The starting design is a 64-residue minibinder with two short strands and two helices, and it has no confidently predicted position on its target, LigA from Propionibacteriales. All structures and outcomes here come from computation, and none has been measured.

Target sequence: MVAGPVSLTVATGATPAEQAATTVTVALATPPADSTDHIDLGEATSETEHGLTASERSGTNQEAGLTRRYTHSSYPGGWFELDAAVPVDRPFVVRIVETFDGARRKTYDVELDGQVAHSVDLTRTAGGQGTMTHQFLVEPSALTADGSVRIRFQDTGADYDPSVADVWVVPVG

Starting binder sequence: MRRPPATVDPEGRLYIRPDLTPKEVEAAIRMVRYLLREDPPPPARRGLEAVLRDLRERRREMRR

Structure prediction before any mutation:
Amino acid sequence: MVAGPVSLTVATGATPAEQAATTVTVALATPPADSTDHIDLGEATSETEHGLTASERSGTNQEAGLTRRYTHSSYPGGWFELDAAVPVDRPFVVRIVETFDGARRKTYDVELDGQVAHSVDLTRTAGGQGTMTHQFLVEPSALTADGSVRIRFQDTGADYDPSVADVWVVPVG
Amino acid sequence: MRRPPATVDPEGRLYIRPDLTPKEVEAAIRMVRYLLREDPPPPARRGLEAVLRDLRERRREMRR
Repeated sequence: MVAGPVSLTVATGATPAEQAATTVTVALATPPADSTDHIDLGEATSETEHGLTASERSGTNQEAGLTRRYTHSSYPGGWFELDAAVPVDRPFVVRIVETFDGARRKTYDVELDGQVAHSVDLTRTAGGQGTMTHQFLVEPSALTADGSVRIRFQDTGADYDPSVADVWVVPVG
Repeated sequence: MRRPPATVDPEGRLYIRPDLTPKEVEAAIRMVRYLLREDPPPPARRGLEAVLRDLRERRREMRR
């Protein structure tokens, strides 16, 4: 787990045409207070407890000082998925810590119970070793009603692959 | 599944979907407050506070 600055580009208008983008950086504390779940990818006990399944050639090691799981850059369309405990009647944030060894040209989807919830496109991102943290807000729905969602990282690109160190579920309501 | 009401991408860009319902505006306000609790550096704090102000104004306008 590494806490570091996160640059934010802030959309400030009612419509995209009215928005002015402002990049801001947020240092994220680790671990988040009041999380309902934490998946430590690359750590065998955590992966087993969260019901890991993965495509062929998906593997684990350390990158950027963190344990991580990857789909493998030589296996296009690779994936891995895990169950996460989620609030049933409150909004929450899925926080994802991604690792990089220098190159950042990758695209992938984050799916919740088989539905694409978040798409990641880093094909135009400057390279660099380290971590990036990204998050998305999830509203209560039929998907969250049983207190569990299956989170899938689905490679959609041909270059580099998703490489994830941590997933947190953080209630915000 | 609809696109999330609020997202921080891997480059740290906060995007707030423009067509939020009143409930989604409340949730987005809570997410921005959560981001502020993470003790951001001053430039990020100022940007998040501006976003929070805009969301609260949007909420007021939805109340007519």

Mutations are always in the binder, and each step is compared with the running best.

## Step 1: E11G, R13D, E38K

E11 lies in a loop, R13 in the second strand and E38 in the first helix, none with reliable contacts. Does removing one charge and reversing the other two improve, impair or maintain binding?

It likely impairs it. The variant also lacks a dependable pose, so contacts cannot explain the loss. The start remains the running best.

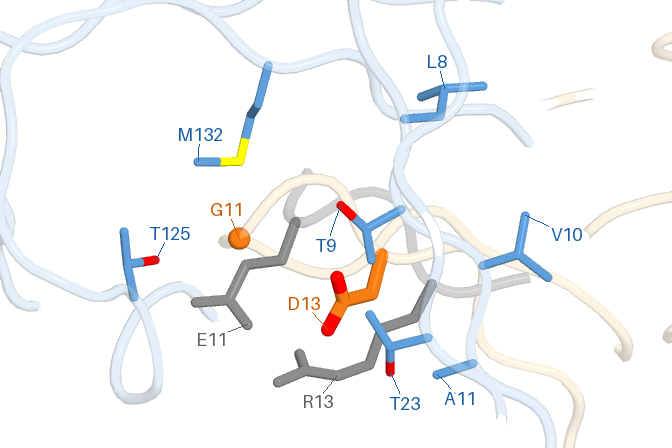
R13D and E11G near target T9, V10, T23 and T125, with old side chains gray, new ones orange and target residues blue. Each close-up shows one of several predicted models, with close polar atoms joined by dashes; the text follows the consensus of the predictions, so the two can differ.

## Step 2: R13K

Lysine keeps the positive charge of R13 on a simpler side chain. Is it true that this strengthens binding?

No, predicted binding is essentially unchanged. The pose remains uncertain, and the mutation is not kept.

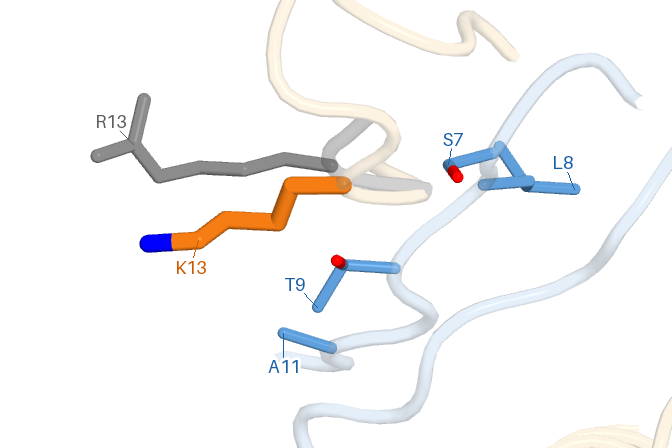
R13K near target S7, L8, T9 and A11.

## Step 3: G47V

G47, in the second helix, has no established partner. Is binding preserved with valine there?

No, it is predicted to weaken, still without a trustworthy pose. A branched side chain may crowd this spot, but no contacts confirm that. The start stays.

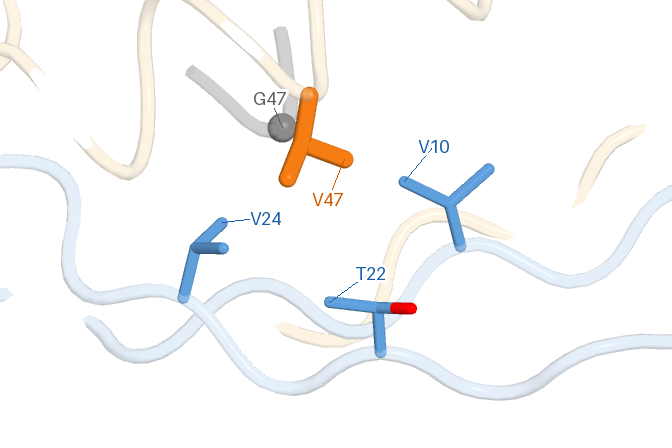
G47V near target V10, T22 and V24.

## Step 4: R13K, Y34L, D54G, R64Q

These mutations span the second strand, both helices and the tail, all without known contacts. Which way does binding go?

It likely improves greatly, and a confident pose appears. Binder L34 rests against target V170 and V172, while K13 grazes target V24 and T25. G54 and Q64 make no lasting contact.

Leucine plausibly suits the hydrophobic valine patch, although it is not tested alone. All four mutations enter the new running best.

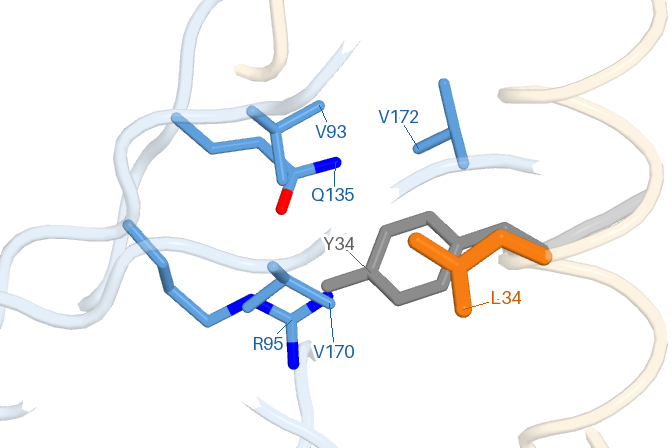
Y34L beside target V93, R95, V170 and V172.

## Step 5: T7I, Y15R, R30G, A50R

Binder T7 lies against target H118 and F136, and binder R30 against P91, V172 and G173. Y15 and A50 have no steady partners. Do these mutations tighten binding?

No, predicted binding falls sharply and the pose becomes uncertain. Glycine may destabilize the first helix, or isoleucine may fit poorly at position 7. The set is dropped.

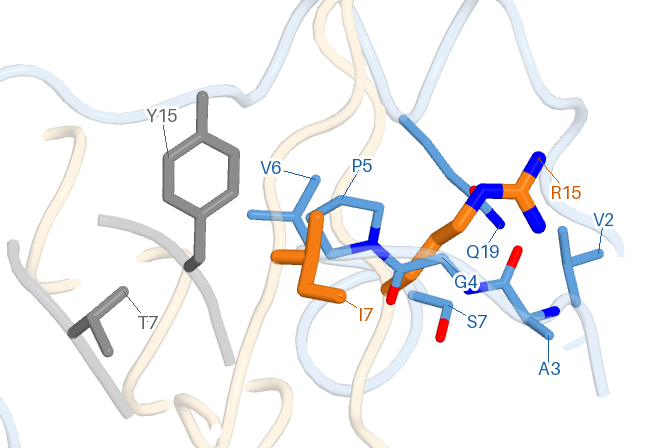
T7I and Y15R, overlaid on the earlier pose, near target V2 through S7 and Q19.

## Step 6: R30M, L34W, E57Y, R58Y

Binder R30 and L34 share the patch around target V172, while E57 and R58 make no regular contact. Does binding survive methionine and three aromatics?

No, it is predicted to be far weaker, with no reliable pose. Tryptophan may be too bulky where leucine fits, as the original tyrosine may have been. None is kept.

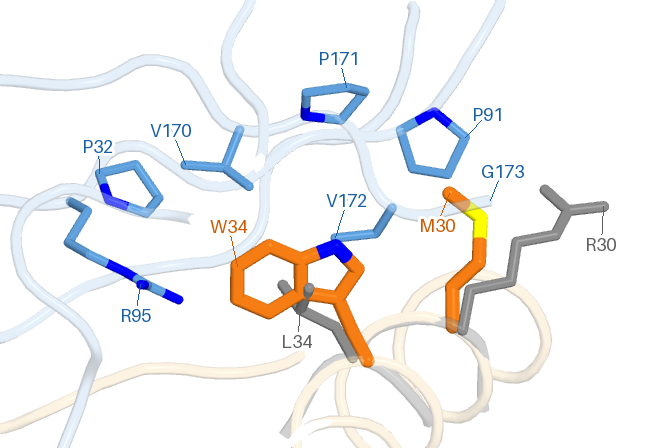
L34W and R30M, overlaid on the earlier pose, near target P91, R95, V170 and V172.

## Step 7: T7Y, K13L, R30V, V51N

Binder T7 meets target H118 and F136, and R30 covers P91, V172 and G173. Binder K13 and V51 both brush target V24. Is binding helped, harmed or unaffected?

It is likely harmed badly, and the binder shifts. Y7 and L13 find no steady partners, V30 keeps only target V172, and N51 grazes target V10. Binder A6, V8 and A27 lose their packing on target L137, V26 and P91, respectively.

Tyrosine may be too large for the first strand's seat, though the other mutations could contribute. The running best stands.

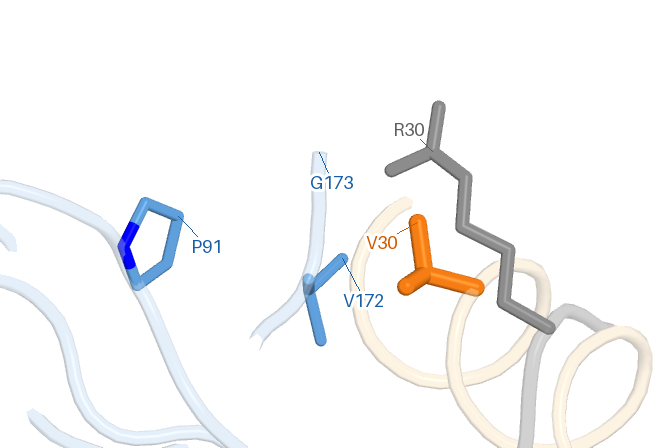
R30V beside target P91, V172 and G173.

## Step 8: K13R, K23E, E38L

Binder K13 skims target V24 and T25, and K23 leans on target E139. Binder E38 forms a salt bridge with target R95 and a hydrogen bond to the backbone of A29. Does this variant bind more strongly?

No, the prediction is far weaker binding and an unsettled pose. Leucine cannot make the polar bonds of E38, and E23 would bring like charges together, so either may be responsible. The variant is discarded.

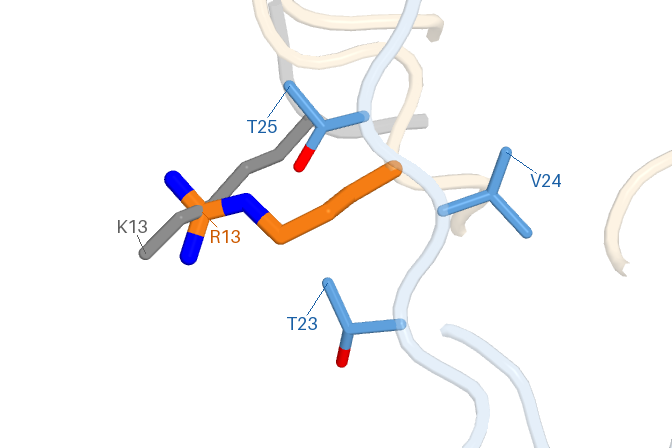
K13R, overlaid on the earlier pose, near target T23, V24 and T25.

## Step 9: R30A

Binder R30 spreads over target P91, V172 and G173. Is binding preserved when it shrinks to alanine?

It is predicted to be preserved and improved. A30 touches only target V172. Binder E38 gains packing on target A29, while M31 loses it on target Q135.

The arginine's extra contacts appear dispensable, and a small, helix-friendly residue may let the helix settle better. R30A joins the running best.

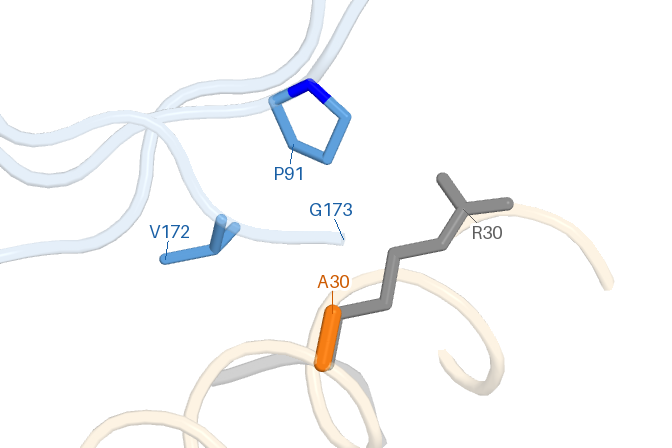
R30A beside target P91, V172 and G173.

## Step 10: Y15R, K23A, R33Q

Binder K23 now only grazes target E139, and Y15 and R33 have no steady contacts. What happens to binding?

It likely improves. The new side chains add no contacts, but binder L14 now packs against target A21, and binder V51 against A20 and A21.

The benefit may be indirect, through closer seating on this target helix. Y15R evidently can be tolerated, despite its part in step 5. All three are carried forward.

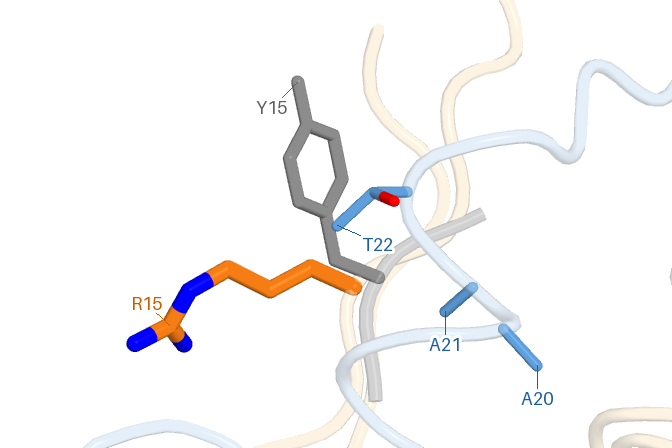
Y15R near target A20, A21 and T22.

## Step 11: M1V, P10R, A30V, R58G

Binder M1 touches target A117, and P10 nestles against L122, M132 and H134. Binder A30 meets target V172, and R58 brushes S7. Is it true that these mutations strengthen binding?

No, modelled binding is much weaker. R10 packs on target L122, T125 and M132 and bonds to the T125 backbone, but loses H134. V1 moves to target Q115, V30 adds G173, and G58 has no steady contact. Binder E38 loses its hydrogen bond to target A29.

Losing proline's rigidity or crowding position 30 may outweigh the new contacts. The set is dropped.

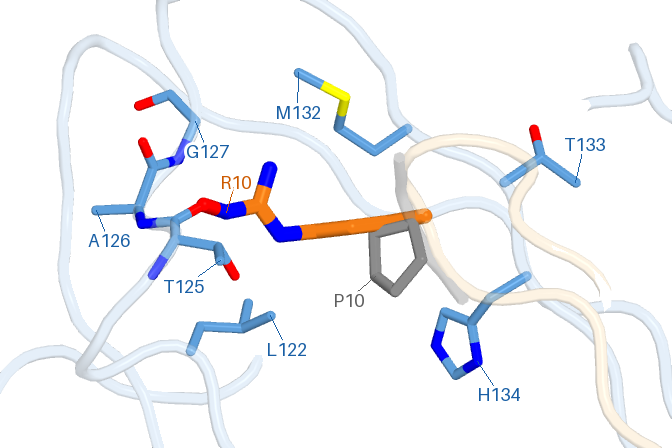
P10R among target L122, T125, M132 and H134.

## Step 12: P4N, I16F, A30R

Binder P4 sits on target A117, H118 and F136. Binder I16 skims target A17, E18 and A21, and A30 meets V172. Does binding hold?

No, it is predicted to drop steeply as the pose shifts. N4 and F16 have no stable contacts, and R30 lands on target L137. Binder M1, L14 and E24 lose their packing or bonding to target A117, V24 and E139, respectively.

Polar asparagine probably replaces proline poorly, though the cause is not isolated. Nothing is kept.

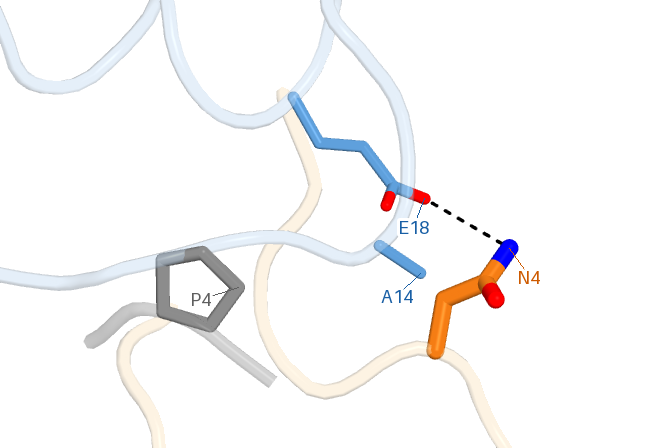
P4N near target A14 and E18, with the old binder overlaid on the new pose.

## Step 13: P4V, A28E, M31I, L35N

Binder P4 covers target A117, H118 and F136, and M31 lies on V93 and L137. Binder A28 grazes target L137, and L35 grazes L28, R95 and Q135. Does binding rise, fall or stay level?

It likely falls a long way, leaving no dependable pose. Valine lacks proline's ring, and the helix gains polar groups along a largely hydrophobic face. Either could matter, and the running best stays.

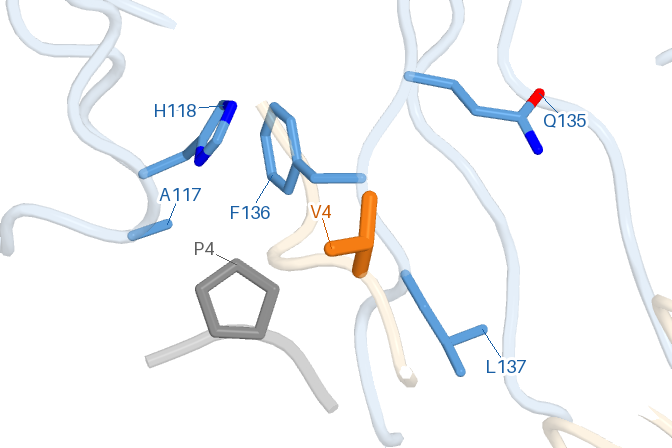
P4V, overlaid on the earlier pose, near target A117, H118 and F136.

## Step 14: V8S

Binder V8 packs against target V26, L28 and Q135, and pairs with Q135 through a backbone hydrogen bond. Does serine strengthen binding?

No, this single mutation greatly weakens predicted binding. S8 only brushes target L28, H134 and Q135, and the backbone bond disappears. Binder P4 loses target H118, although L35 gains V26.

Valine favors strands and fills a hydrophobic spot, so it probably holds the backbones in register. V8 stays.

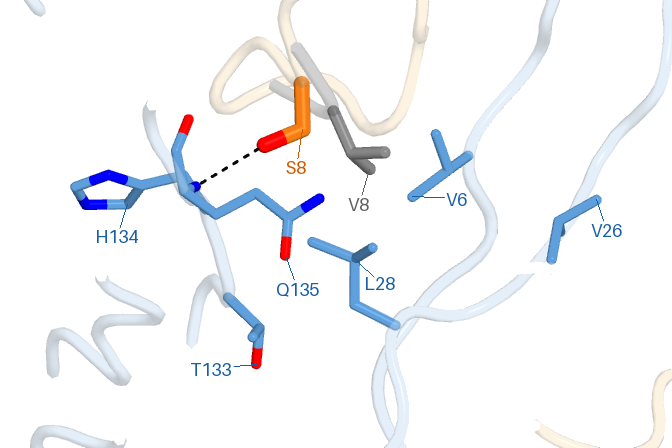
V8S among target V26, L28, H134 and Q135.

## Step 15: P10H, K13V, A28S, E57A

Binder P10 rests on target L122, M132 and H134. Binder K13 lightly touches target V24 and T25, A28 touches L137 as lightly, and E57 grazes P16. Is binding preserved?

Yes, predicted binding is about the same. H10 keeps proline's partners, adds target F100 and V120, and forms hydrogen bonds with E98 and H134. V13 packs on target T23, S28 still grazes L137, and A57 loses contact.

Binder L14 and V51, however, lose the packing gained in step 10, which may offset those additions. The running best is unchanged.

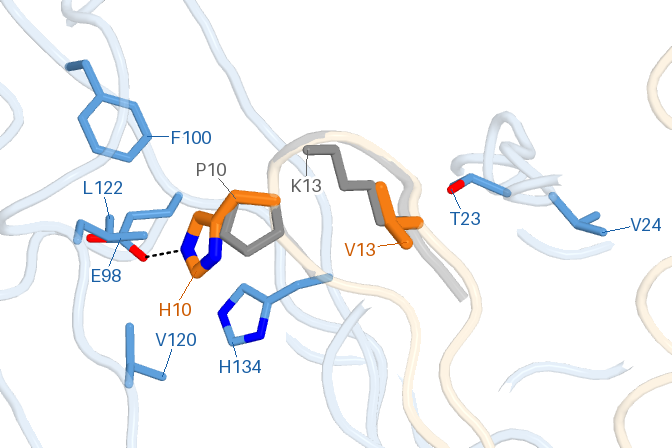
P10H and K13V near target T23, E98, F100, L122 and H134.

## Step 16: V8K, A23I, E24W

Binder V8 sits against target V26, L28 and Q135. Binder A23 grazes target E139, while E24 packs on it and makes a hydrogen bond involving the backbone. Is binding improved, impaired or maintained?

It is likely impaired severely, and the pose is no longer reliable. Lysine in a hydrophobic spot is a plausible cause, consistent with V8S, though the bulkier helix residues may contribute. The variant is dropped.

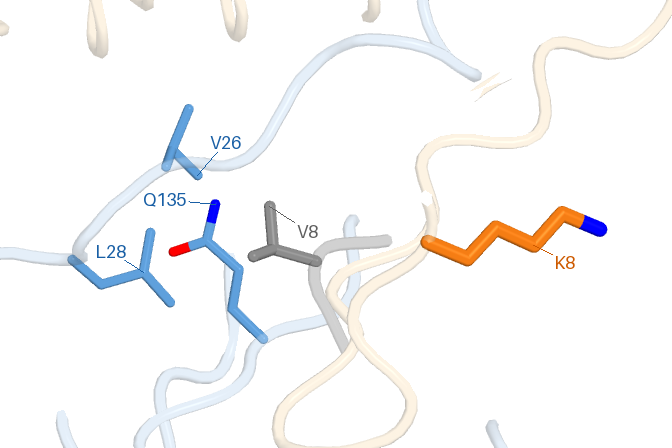
V8K, overlaid on the earlier pose, near target V26, L28 and Q135.

## The resulting design

The best design comes from step 10 and carries R13K, Y15R, K23A, R30A, R33Q, Y34L, D54G and R64Q. It has a confident modelled interface and is predicted to bind far better than the start.

Final binder sequence: MRRPPATVDPEGKLRIRPDLTPAEVEAAIAMVQLLLREDPPPPARRGLEAVLRGLRERRREMRQ

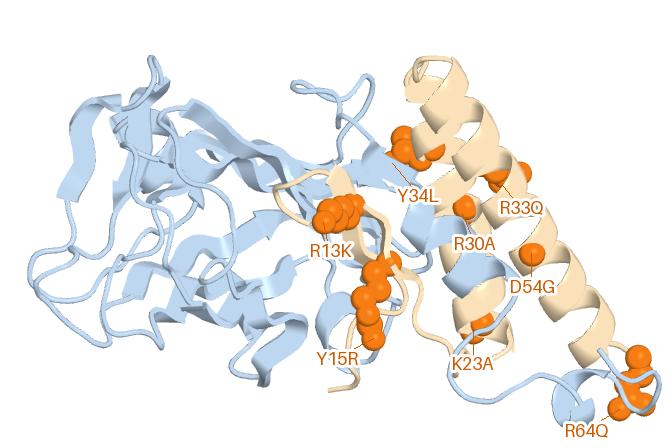
The final complex, with the target pale blue, the binder pale orange and side chains that differ from the start as orange spheres.

The predictions favor a binder that pairs its backbone with the target's strands: binder A6 with target L137, V8 with Q135, G12 with V26 and L14 with V24. Hydrophobic valine at position 8 has the clearest support. Binder P4 and T7 cover target H118 and F136, and every variant replacing them fares worse, though always with other mutations. Position 10 accepts proline or, apparently, histidine.

On the first helix, they favor small A30 and medium-sized hydrophobic M31 and L34 against target V93, L137, V170 and V172, with acidic E38 facing target R95. On the second, hydrophobic L48, V51 and L55 cover target V24, V26, A20, A21 and A17.

The predictions discourage polar residues at position 8 and, less certainly, bulky ones at 7, 30 and 34 or the loss of the acid at 38. Added contacts are no guarantee of a better predicted binder, especially when existing ones are lost.